Redesigning a nanobody against shikimate kinase

The target is shikimate kinase from Bacillales: MANIFFIGFMGTGKSTVGRALTERIGWKFIDTDQEIVRREKRSIPEIFASQGEAYYRELESQVIADVARNDNQVVTTGGGAVLRRENLCHMRKNGFIISLHATPEAIIERVRNQSDRPLLQQGELTEQVHRLLRERAGLYDQADLIIDTTTLTVREIVEQILRAPNVPLR

The starting nanobody, numbered sequentially along its chain: EVQLQASGGGLVQPGGSLRLSCAASGISVSLLEISWYRQAPGKQREVVATITSDGRTNYQDSVEGRFTISRDMAKNTVYLQMNSLKPEDTAVYFCNALMLLDKIYNYWGQGTQVTVSS

Computed backbone of the complex, before any changes:
Amino acid sequence: MANIFFIGFMGTGKSTVGRALTERIGWKFIDTDQEIVRREKRSIPEIFASQGEAYYRELESQVIADVARNDNQVVTTGGGAVLRRENLCHMRKNGFIISLHATPEAIIERVRNQSDRPLLQQGELTEQVHRLLRERAGLYDQADLIIDTTTLTVREIVEQILRAPNVPLR
Amino acid sequence: EVQLQASGGGLVQPGGSLRLSCAASGISVSLLEISWYRQAPGKQREVVATITSDGRTNYQDSVEGRFTISRDMAKNTVYLQMNSLKPEDTAVYFCNALMLLDKIYNYWGQGTQVTVSS
Repeated sequence: MANIFFIGFMGTGKSTVGRALTERIGWKFIDTDQEIVRREKRSIPEIFASQGEAYYRELESQVIADVARNDNQVVTTGGGAVLRRENLCHMRKNGFIISLHATPEAIIERVRNQSDRPLLQQGELTEQVHRLLRERAGLYDQADLIIDTTTLTVREIVEQILRAPNVPLR
Repeated sequence: EVQLQASGGGLVQPGGSLRLSCAASGISVSLLEISWYRQAPGKQREVVATITSDGRTNYQDSVEGRFTISRDMAKNTVYLQMNSLKPEDTAVYFCNALMLLDKIYNYWGQGTQVTVSS
């Protein structure tokens, strides 16, 4: 009868935590960007390049709406899913929203490590991350549970979720 | 699919010039931040020059004034013009493309060898 949706900026641990939670509760794991790619048979950058952000955001909203019709899913969403109010409305109708936060410094370090890219001389990635975080200020607070992942292990985060009131565990 | 093809390396004498090319397919270079990196044997890969999606350029101190990064939108290609080459510029040169959306998308081309020796 319910789902768990993860929202949060890039580098906050949504996928890692979502997979670990899925393993603990035995639900199905869905990543909305992977579902977009499966449907479109194109990568997210290719979709942006050929048809622009507005088209991608429409696909994202369609996937979220479709996924929200099912039950017993752990769903990870893209960092920009919170930009459209309708996405949050669909998640709330049949789910519990968990927002993962981290400090900008932690986000930048995690993103840097994932890119397999030597440090940029002028910190341009750092400036872009800060810009996006400023533009999206407050949007990741729209959740039933907020967890700062900066200093917590994946196990600690999952335990906090499992103890939280109103989490739909069955 | 996004792909990058680097070319233009070779053997030159000190003081010589080369132009490296990074041809992109699957996406316009106008949407990418493109950087040239180099890696000498036994050393870490280091950034040499960057051109942002809006055309701003940045250079490592040791190459500024000698190297110029530029792009040709019609050929969907980014160039590194390398002048006044020195033996310490000897390395494998790689191009990298970055696109920042809701997360980082990052692509590497194959390397092209630049050798500066007398």

All structures and binding effects described here are computed predictions, not measurements.

What happens when the starting binder gets threonine in place of Ser53? Result: the mutant ranks about the same and is not kept. Serine has no steady target contact, while threonine hydrogen-bonds to the target's Glu124. Added contacts need not improve a design.

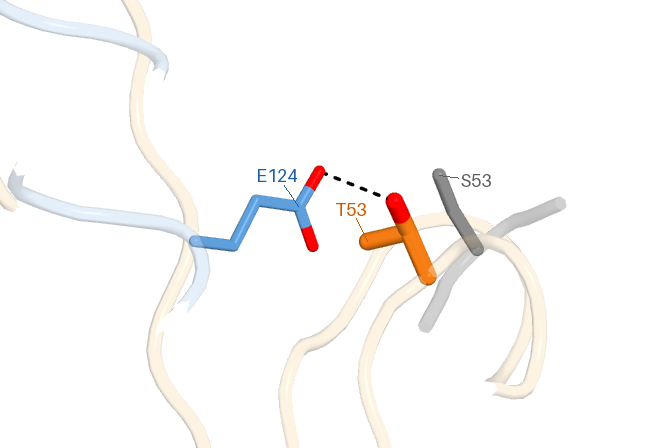
Threonine (orange) in place of Ser53 (gray), with the target's Glu124 (blue). The close-ups each come from a single predicted structure, whose polar contacts are dashed; the discussion ignores those that don't recur across predictions.

What about serine in place of Gly26, valine in place of Leu101, glutamate in place of Asp102 and aspartate in place of Tyr105? Result: this ranks far worse, with no reliable bound model. In the current lead, Asp102 forms salt bridges with the target's Arg57 and Arg136, while Leu101 and Tyr105 rest against its nonpolar patch around Pro45. Shifting a charge or putting one on that patch could be costly, but no swap is isolated.

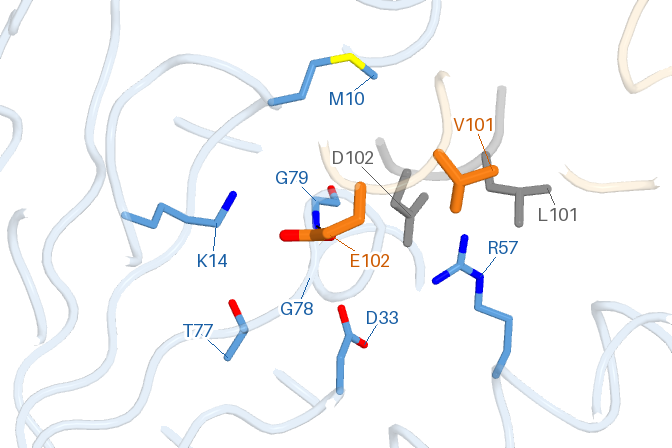
Glutamate in place of Asp102 and valine in place of Leu101, with target residues including Arg57 and Gly79.

How does the binder fare with phenylalanine in place of both Ile104 and Tyr105? Result: it ranks worse. Phe105 preserves contact with the target's Ile44 and Pro45, whereas Phe104 keeps Val111 but loses Leu125. A rigid ring may fit poorly at 104, though the missing hydroxyl at 105 could also matter.

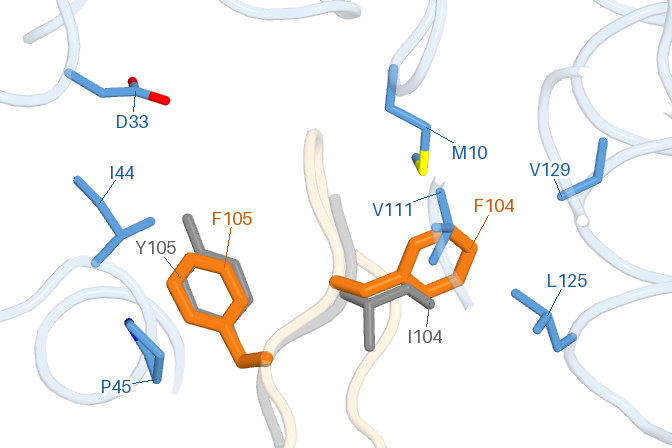
Phenylalanine in place of Ile104 and Tyr105, with the target's Ile44, Pro45, Val111 and Leu125.

And isoleucine in place of Leu31, with glycine in place of Lys103? Result: a far worse ranking, and the complex cannot be modelled with confidence. Leu31 lay against the target's Ala49, and Lys103 only grazed its Met10. Such light contacts explain little; glycine may loosen the CDR3 loop.

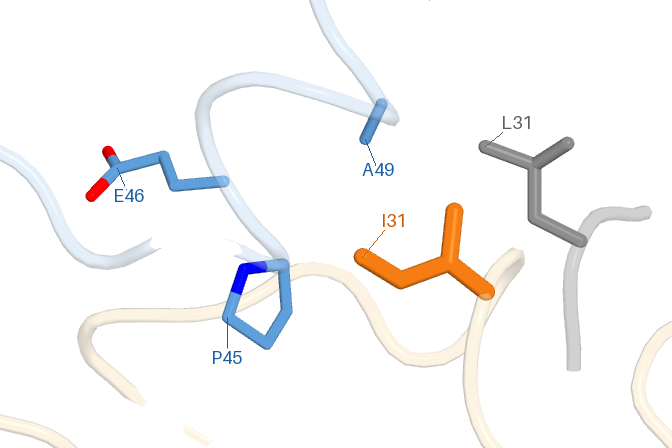
Isoleucine in place of Leu31, with the target's Pro45, Glu46 and Ala49.

What comes of glutamine in place of Asn96, isoleucine in place of both Leu100 and Leu101, and leucine in place of Ile104? Result: the mutant ranks better and becomes the current lead. The longer Gln96 keeps the hydrogen bond to the target's Arg117 and also reaches the Ser115 backbone. Ile100 trades the target's Leu132 for Leu125, Ile101 adds Ile44, and Leu104 trades Leu125 for Gln114 and Ser115. Similar chemistry in new shapes seems to fit more snugly, though the credit belongs to the group.

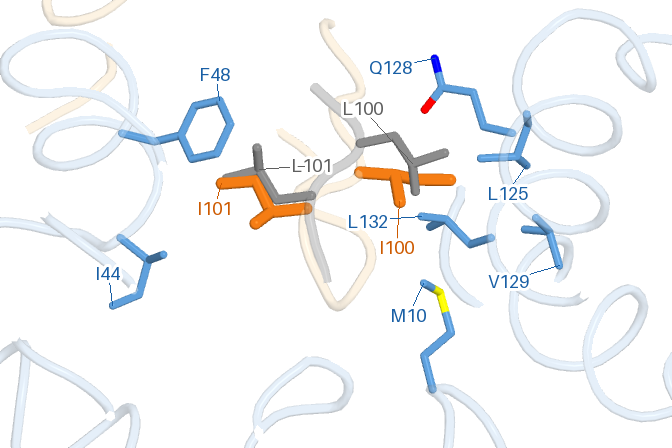
Isoleucine in place of Leu100 and Leu101, with target residues including Met10, Ile44, Phe48 and Leu125.

What does threonine in place of Leu32 do? Result: it ranks better and is carried forward. Neither side chain steadily touches the target. Elsewhere, the binder's Glu33 settles against the target's Glu124, while contacts with its Ala49 and Ile44 are lost. The benefit may be indirect, through the shape of CDR1.

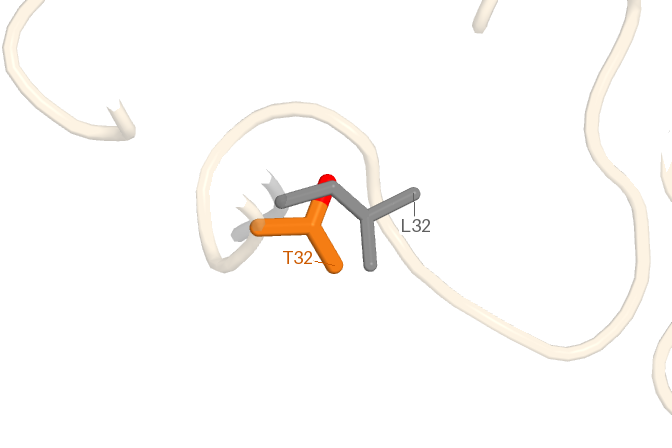
Threonine in place of Leu32, with no target residue near enough to draw.

How about aspartate in place of Ser35 and tyrosine in place of Leu104? Result: the pair ranks worse than the current lead. Asp35 turns a hydrogen bond with the target's Arg117 into a salt bridge, and Tyr104 exchanges the target's Gln114 for Leu125. The ring may crowd its site, or the charge may cost more to shield from water than it repays.

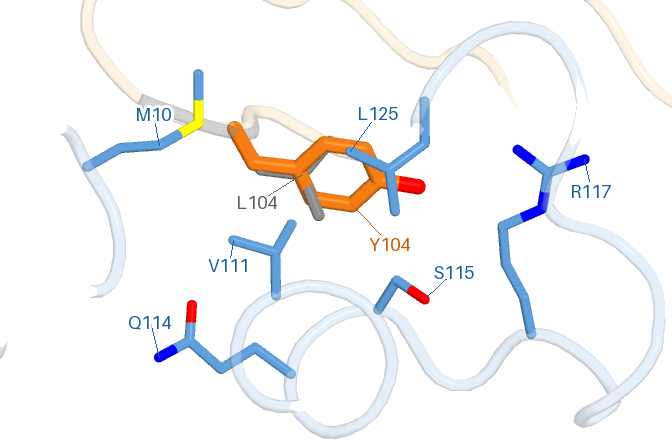
Tyrosine in place of Leu104, with target residues including Val111, Gln114, Ser115 and Leu125.

What follows from alanine in place of Ser28 and isoleucine in place of Leu98? Result: a better ranking makes this the current lead. Ala28 sits against the target's Ala49, which serine only brushed, a natural pairing of methyl groups. Ile98 meets the target's Ser115 and Arg117 as leucine did, and the binder's Ser35 and Tyr37 gain hydrogen bonds to the target's Gln121. Either swap could be responsible.

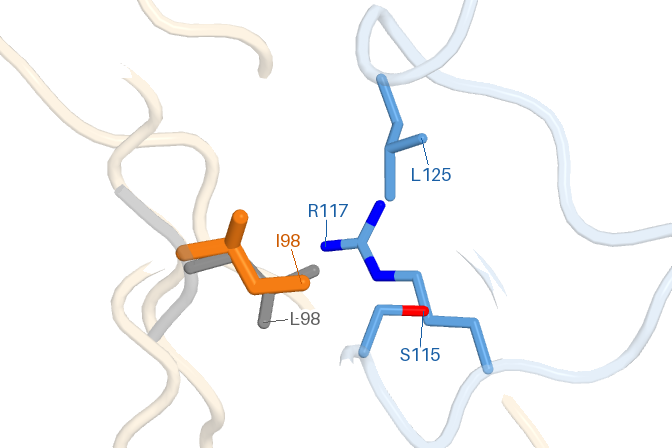
Isoleucine in place of Leu98, with the target's Ser115, Arg117 and Leu125.

What if the binder has glutamine in place of Arg56 and threonine in place of Ile101? Result: the ranking is essentially unchanged, so the current lead stays. Thr101 still touches the target's Phe48, but the salt bridge from position 56 to the target's Glu127 disappears, as do the new bonds to Gln121. Those polar contacts appear dispensable here.

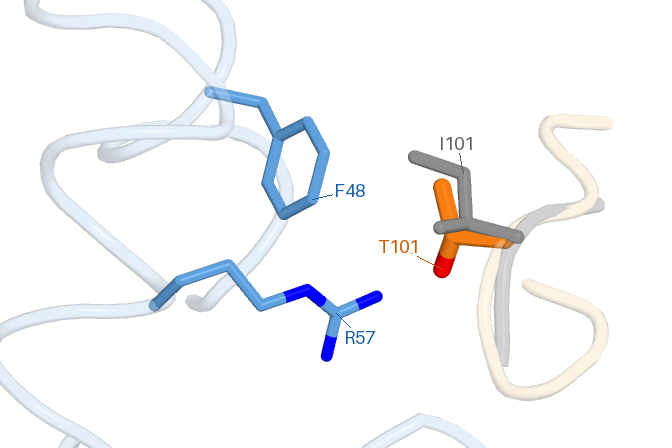
Threonine in place of Ile101, with the target's Phe48 and Arg57.

Where do phenylalanine in place of Leu31 and asparagine in place of Leu104 leave the design? Result: it ranks far worse. Position 31 skims the target's Phe48 either way. Asn104 stays by the target's Val111 and hydrogen-bonds to Ser115 but leaves Gln114, and the binder's Gln96 loses its bond to Arg117. A polar amide may be a poor substitute for leucine, although Phe31 could share the blame.

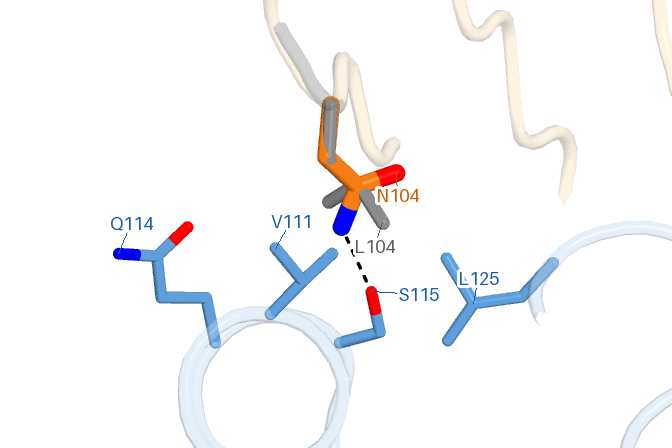
Asparagine in place of Leu104, with the target's Val111, Gln114, Ser115 and Leu125.

What is the effect of aspartate in place of Ile98? Result: this single swap ranks worse. Asp98 gains a salt bridge with the target's Arg117 but loses contact with Ser115, and the binder's Ser35 stops bonding to Arg117. Nonpolar bulk against the arginine seems worth more here than an opposite charge.

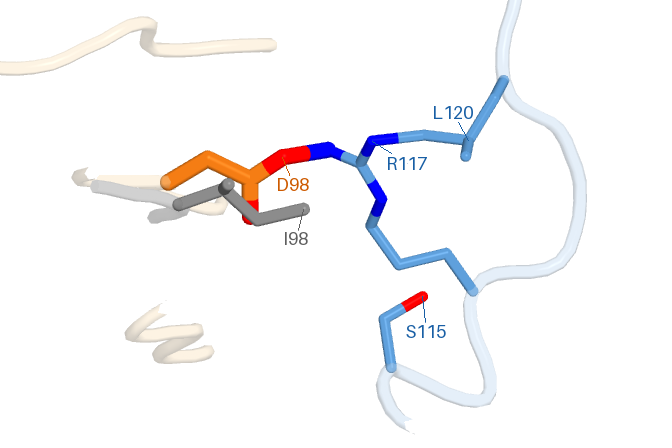
Aspartate in place of Ile98, with the target's Ser115, Arg117 and Leu120.

And arginine in place of Ile98, with tyrosine in place of Asp102? Result: far worse is how this mutant ranks, and its placement on the target is uncertain. Arg98 would bring positive charge beside the target's Arg117, and Tyr102 cannot form salt bridges with its Arg57 and Arg136. Either could spoil the fit.

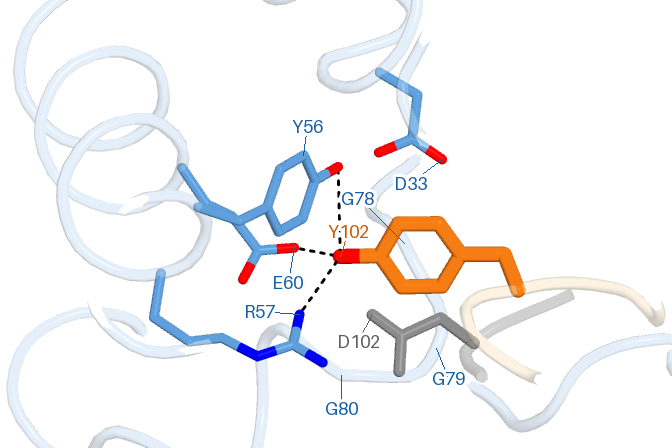
Tyrosine in place of Asp102, with target residues including Arg57, Glu60, Gly79 and Gly80.

How do asparagine in place of Gly26 and proline in place of Arg56 compare? Result: together they rank worse. Asn26 touches the target's Glu46 but lacks glycine's backbone hydrogen bond to it, and Pro56 gives up the target's Glu127. Since Gln56 lost that salt bridge without evident harm, backbone changes at either position are the likelier cause.

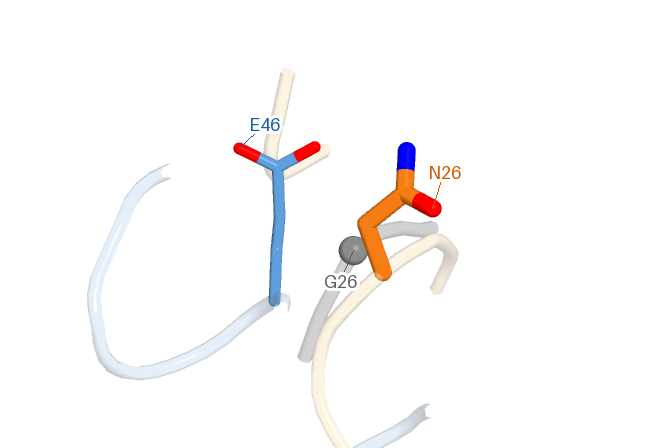
Asparagine in place of Gly26, with the target's Glu46.

What about valine in place of Ile27, glutamine in place of Ser35, and tyrosine in place of both Asp54 and Asn58? Result: the mutant ranks far worse. Val27 loosens contact with the target's Pro45, Gln35 loses serine's bonds to Arg117 and Gln121, and Tyr58 leaves Gln122. The binder's Glu33 also loses its salt bridge to Arg117. These losses seem to outweigh Tyr54 removing a like charge near the target's Glu124 and bonding to Glu127.

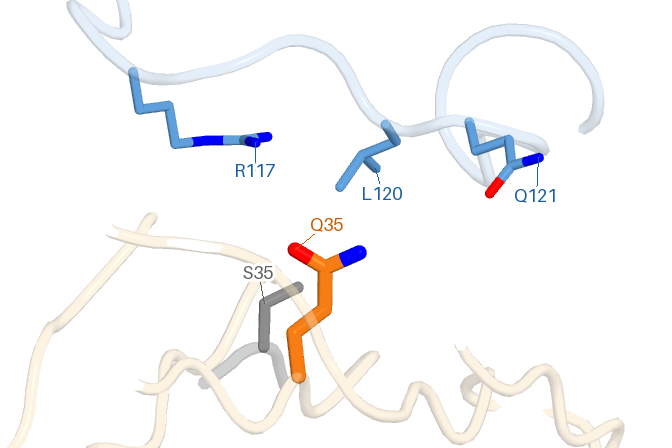
Glutamine in place of Ser35, with the target's Arg117, Leu120 and Gln121.

What happens with aspartate in place of both Leu31 and Gln96, isoleucine in place of Arg56 and arginine in place of Ile100? Result: the design ranks far worse and yields no dependable complex. Ile100 lay against the target's Met10 and Leu125, unpromising neighbours for a charge, and Gln96 bonded to its Ser115 and Arg117. Leu31 only grazed the target, while Arg56 paired with its Glu127. The swaps' effects cannot be separated.

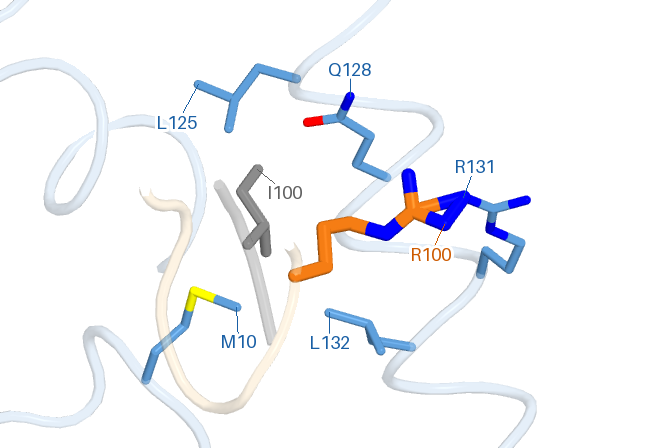
Arginine in place of Ile100, with target residues including Met10, Leu125 and Arg131.

What does arginine in place of Tyr107 bring? Result: it ranks worse. Tyrosine lies against the target's Pro45, while arginine makes no lasting contact. Aromatic rings often stack well on proline, and losing that pairing plausibly explains the drop.

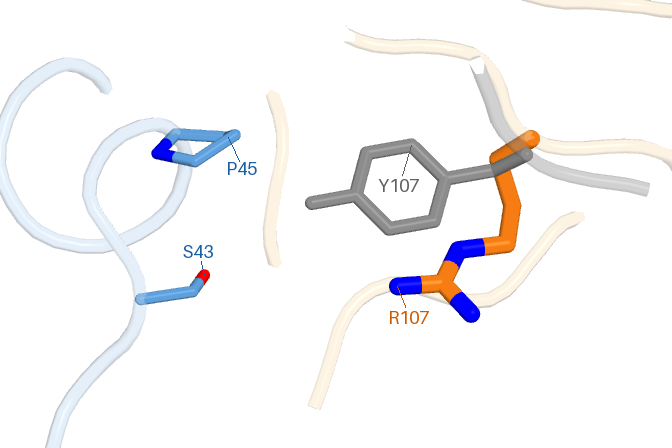
Arginine in place of Tyr107, with the target's Ser43 and Pro45.

The best design overall ranks far better than the start and has a confidently predicted interface. It carries Ala28, Thr32, Gln96, Ile98, Ile100, Ile101 and Leu104: EVQLQASGGGLVQPGGSLRLSCAASGIAVSLTEISWYRQAPGKQREVVATITSDGRTNYQDSVEGRFTISRDMAKNTVYLQMNSLKPEDTAVYFCQAIMIIDKLYNYWGQGTQVTVSS

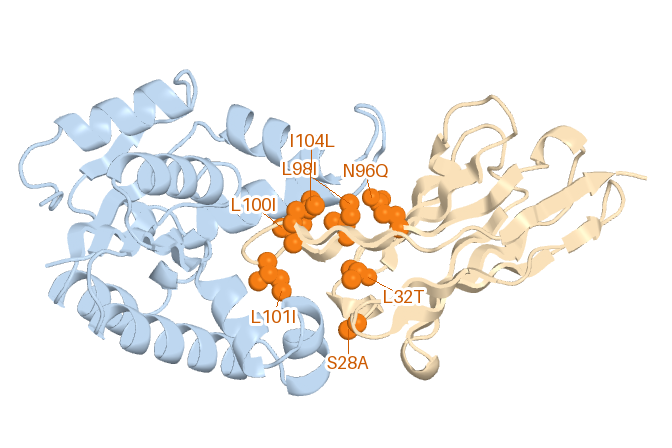
The final complex, with the target pale blue, the binder pale orange and side chains that differ from the start as orange spheres.

For this target, the predictions favor an interface carried largely by CDR3. They favor aliphatic binder side chains at 98 against the target's Ser115 and Arg117, at 100 against Met10 and Leu125, and at 104 against Val111. The target's Ile44, Pro45 and Phe48 are covered by the binder's Met99, Ile101, Tyr105 and Tyr107, with threonine apparently tolerated at 101.

Among polar contacts, the best model keeps the binder's Asp102 paired with the target's Arg57 and Arg136, and its Glu33, Ser35 and Gln96 around Arg117. In CDR1, the predictions favor Thr32 and, less certainly, Gly26 and Ala28.

They disfavor aspartate at binder position 98 and arginine at 107. On weaker evidence from combined swaps, they also argue against rings or asparagine at 104, charge at 100, and replacing Ser35 or Asp102. An extra salt bridge or hydrogen bond does not by itself mean better predicted binding.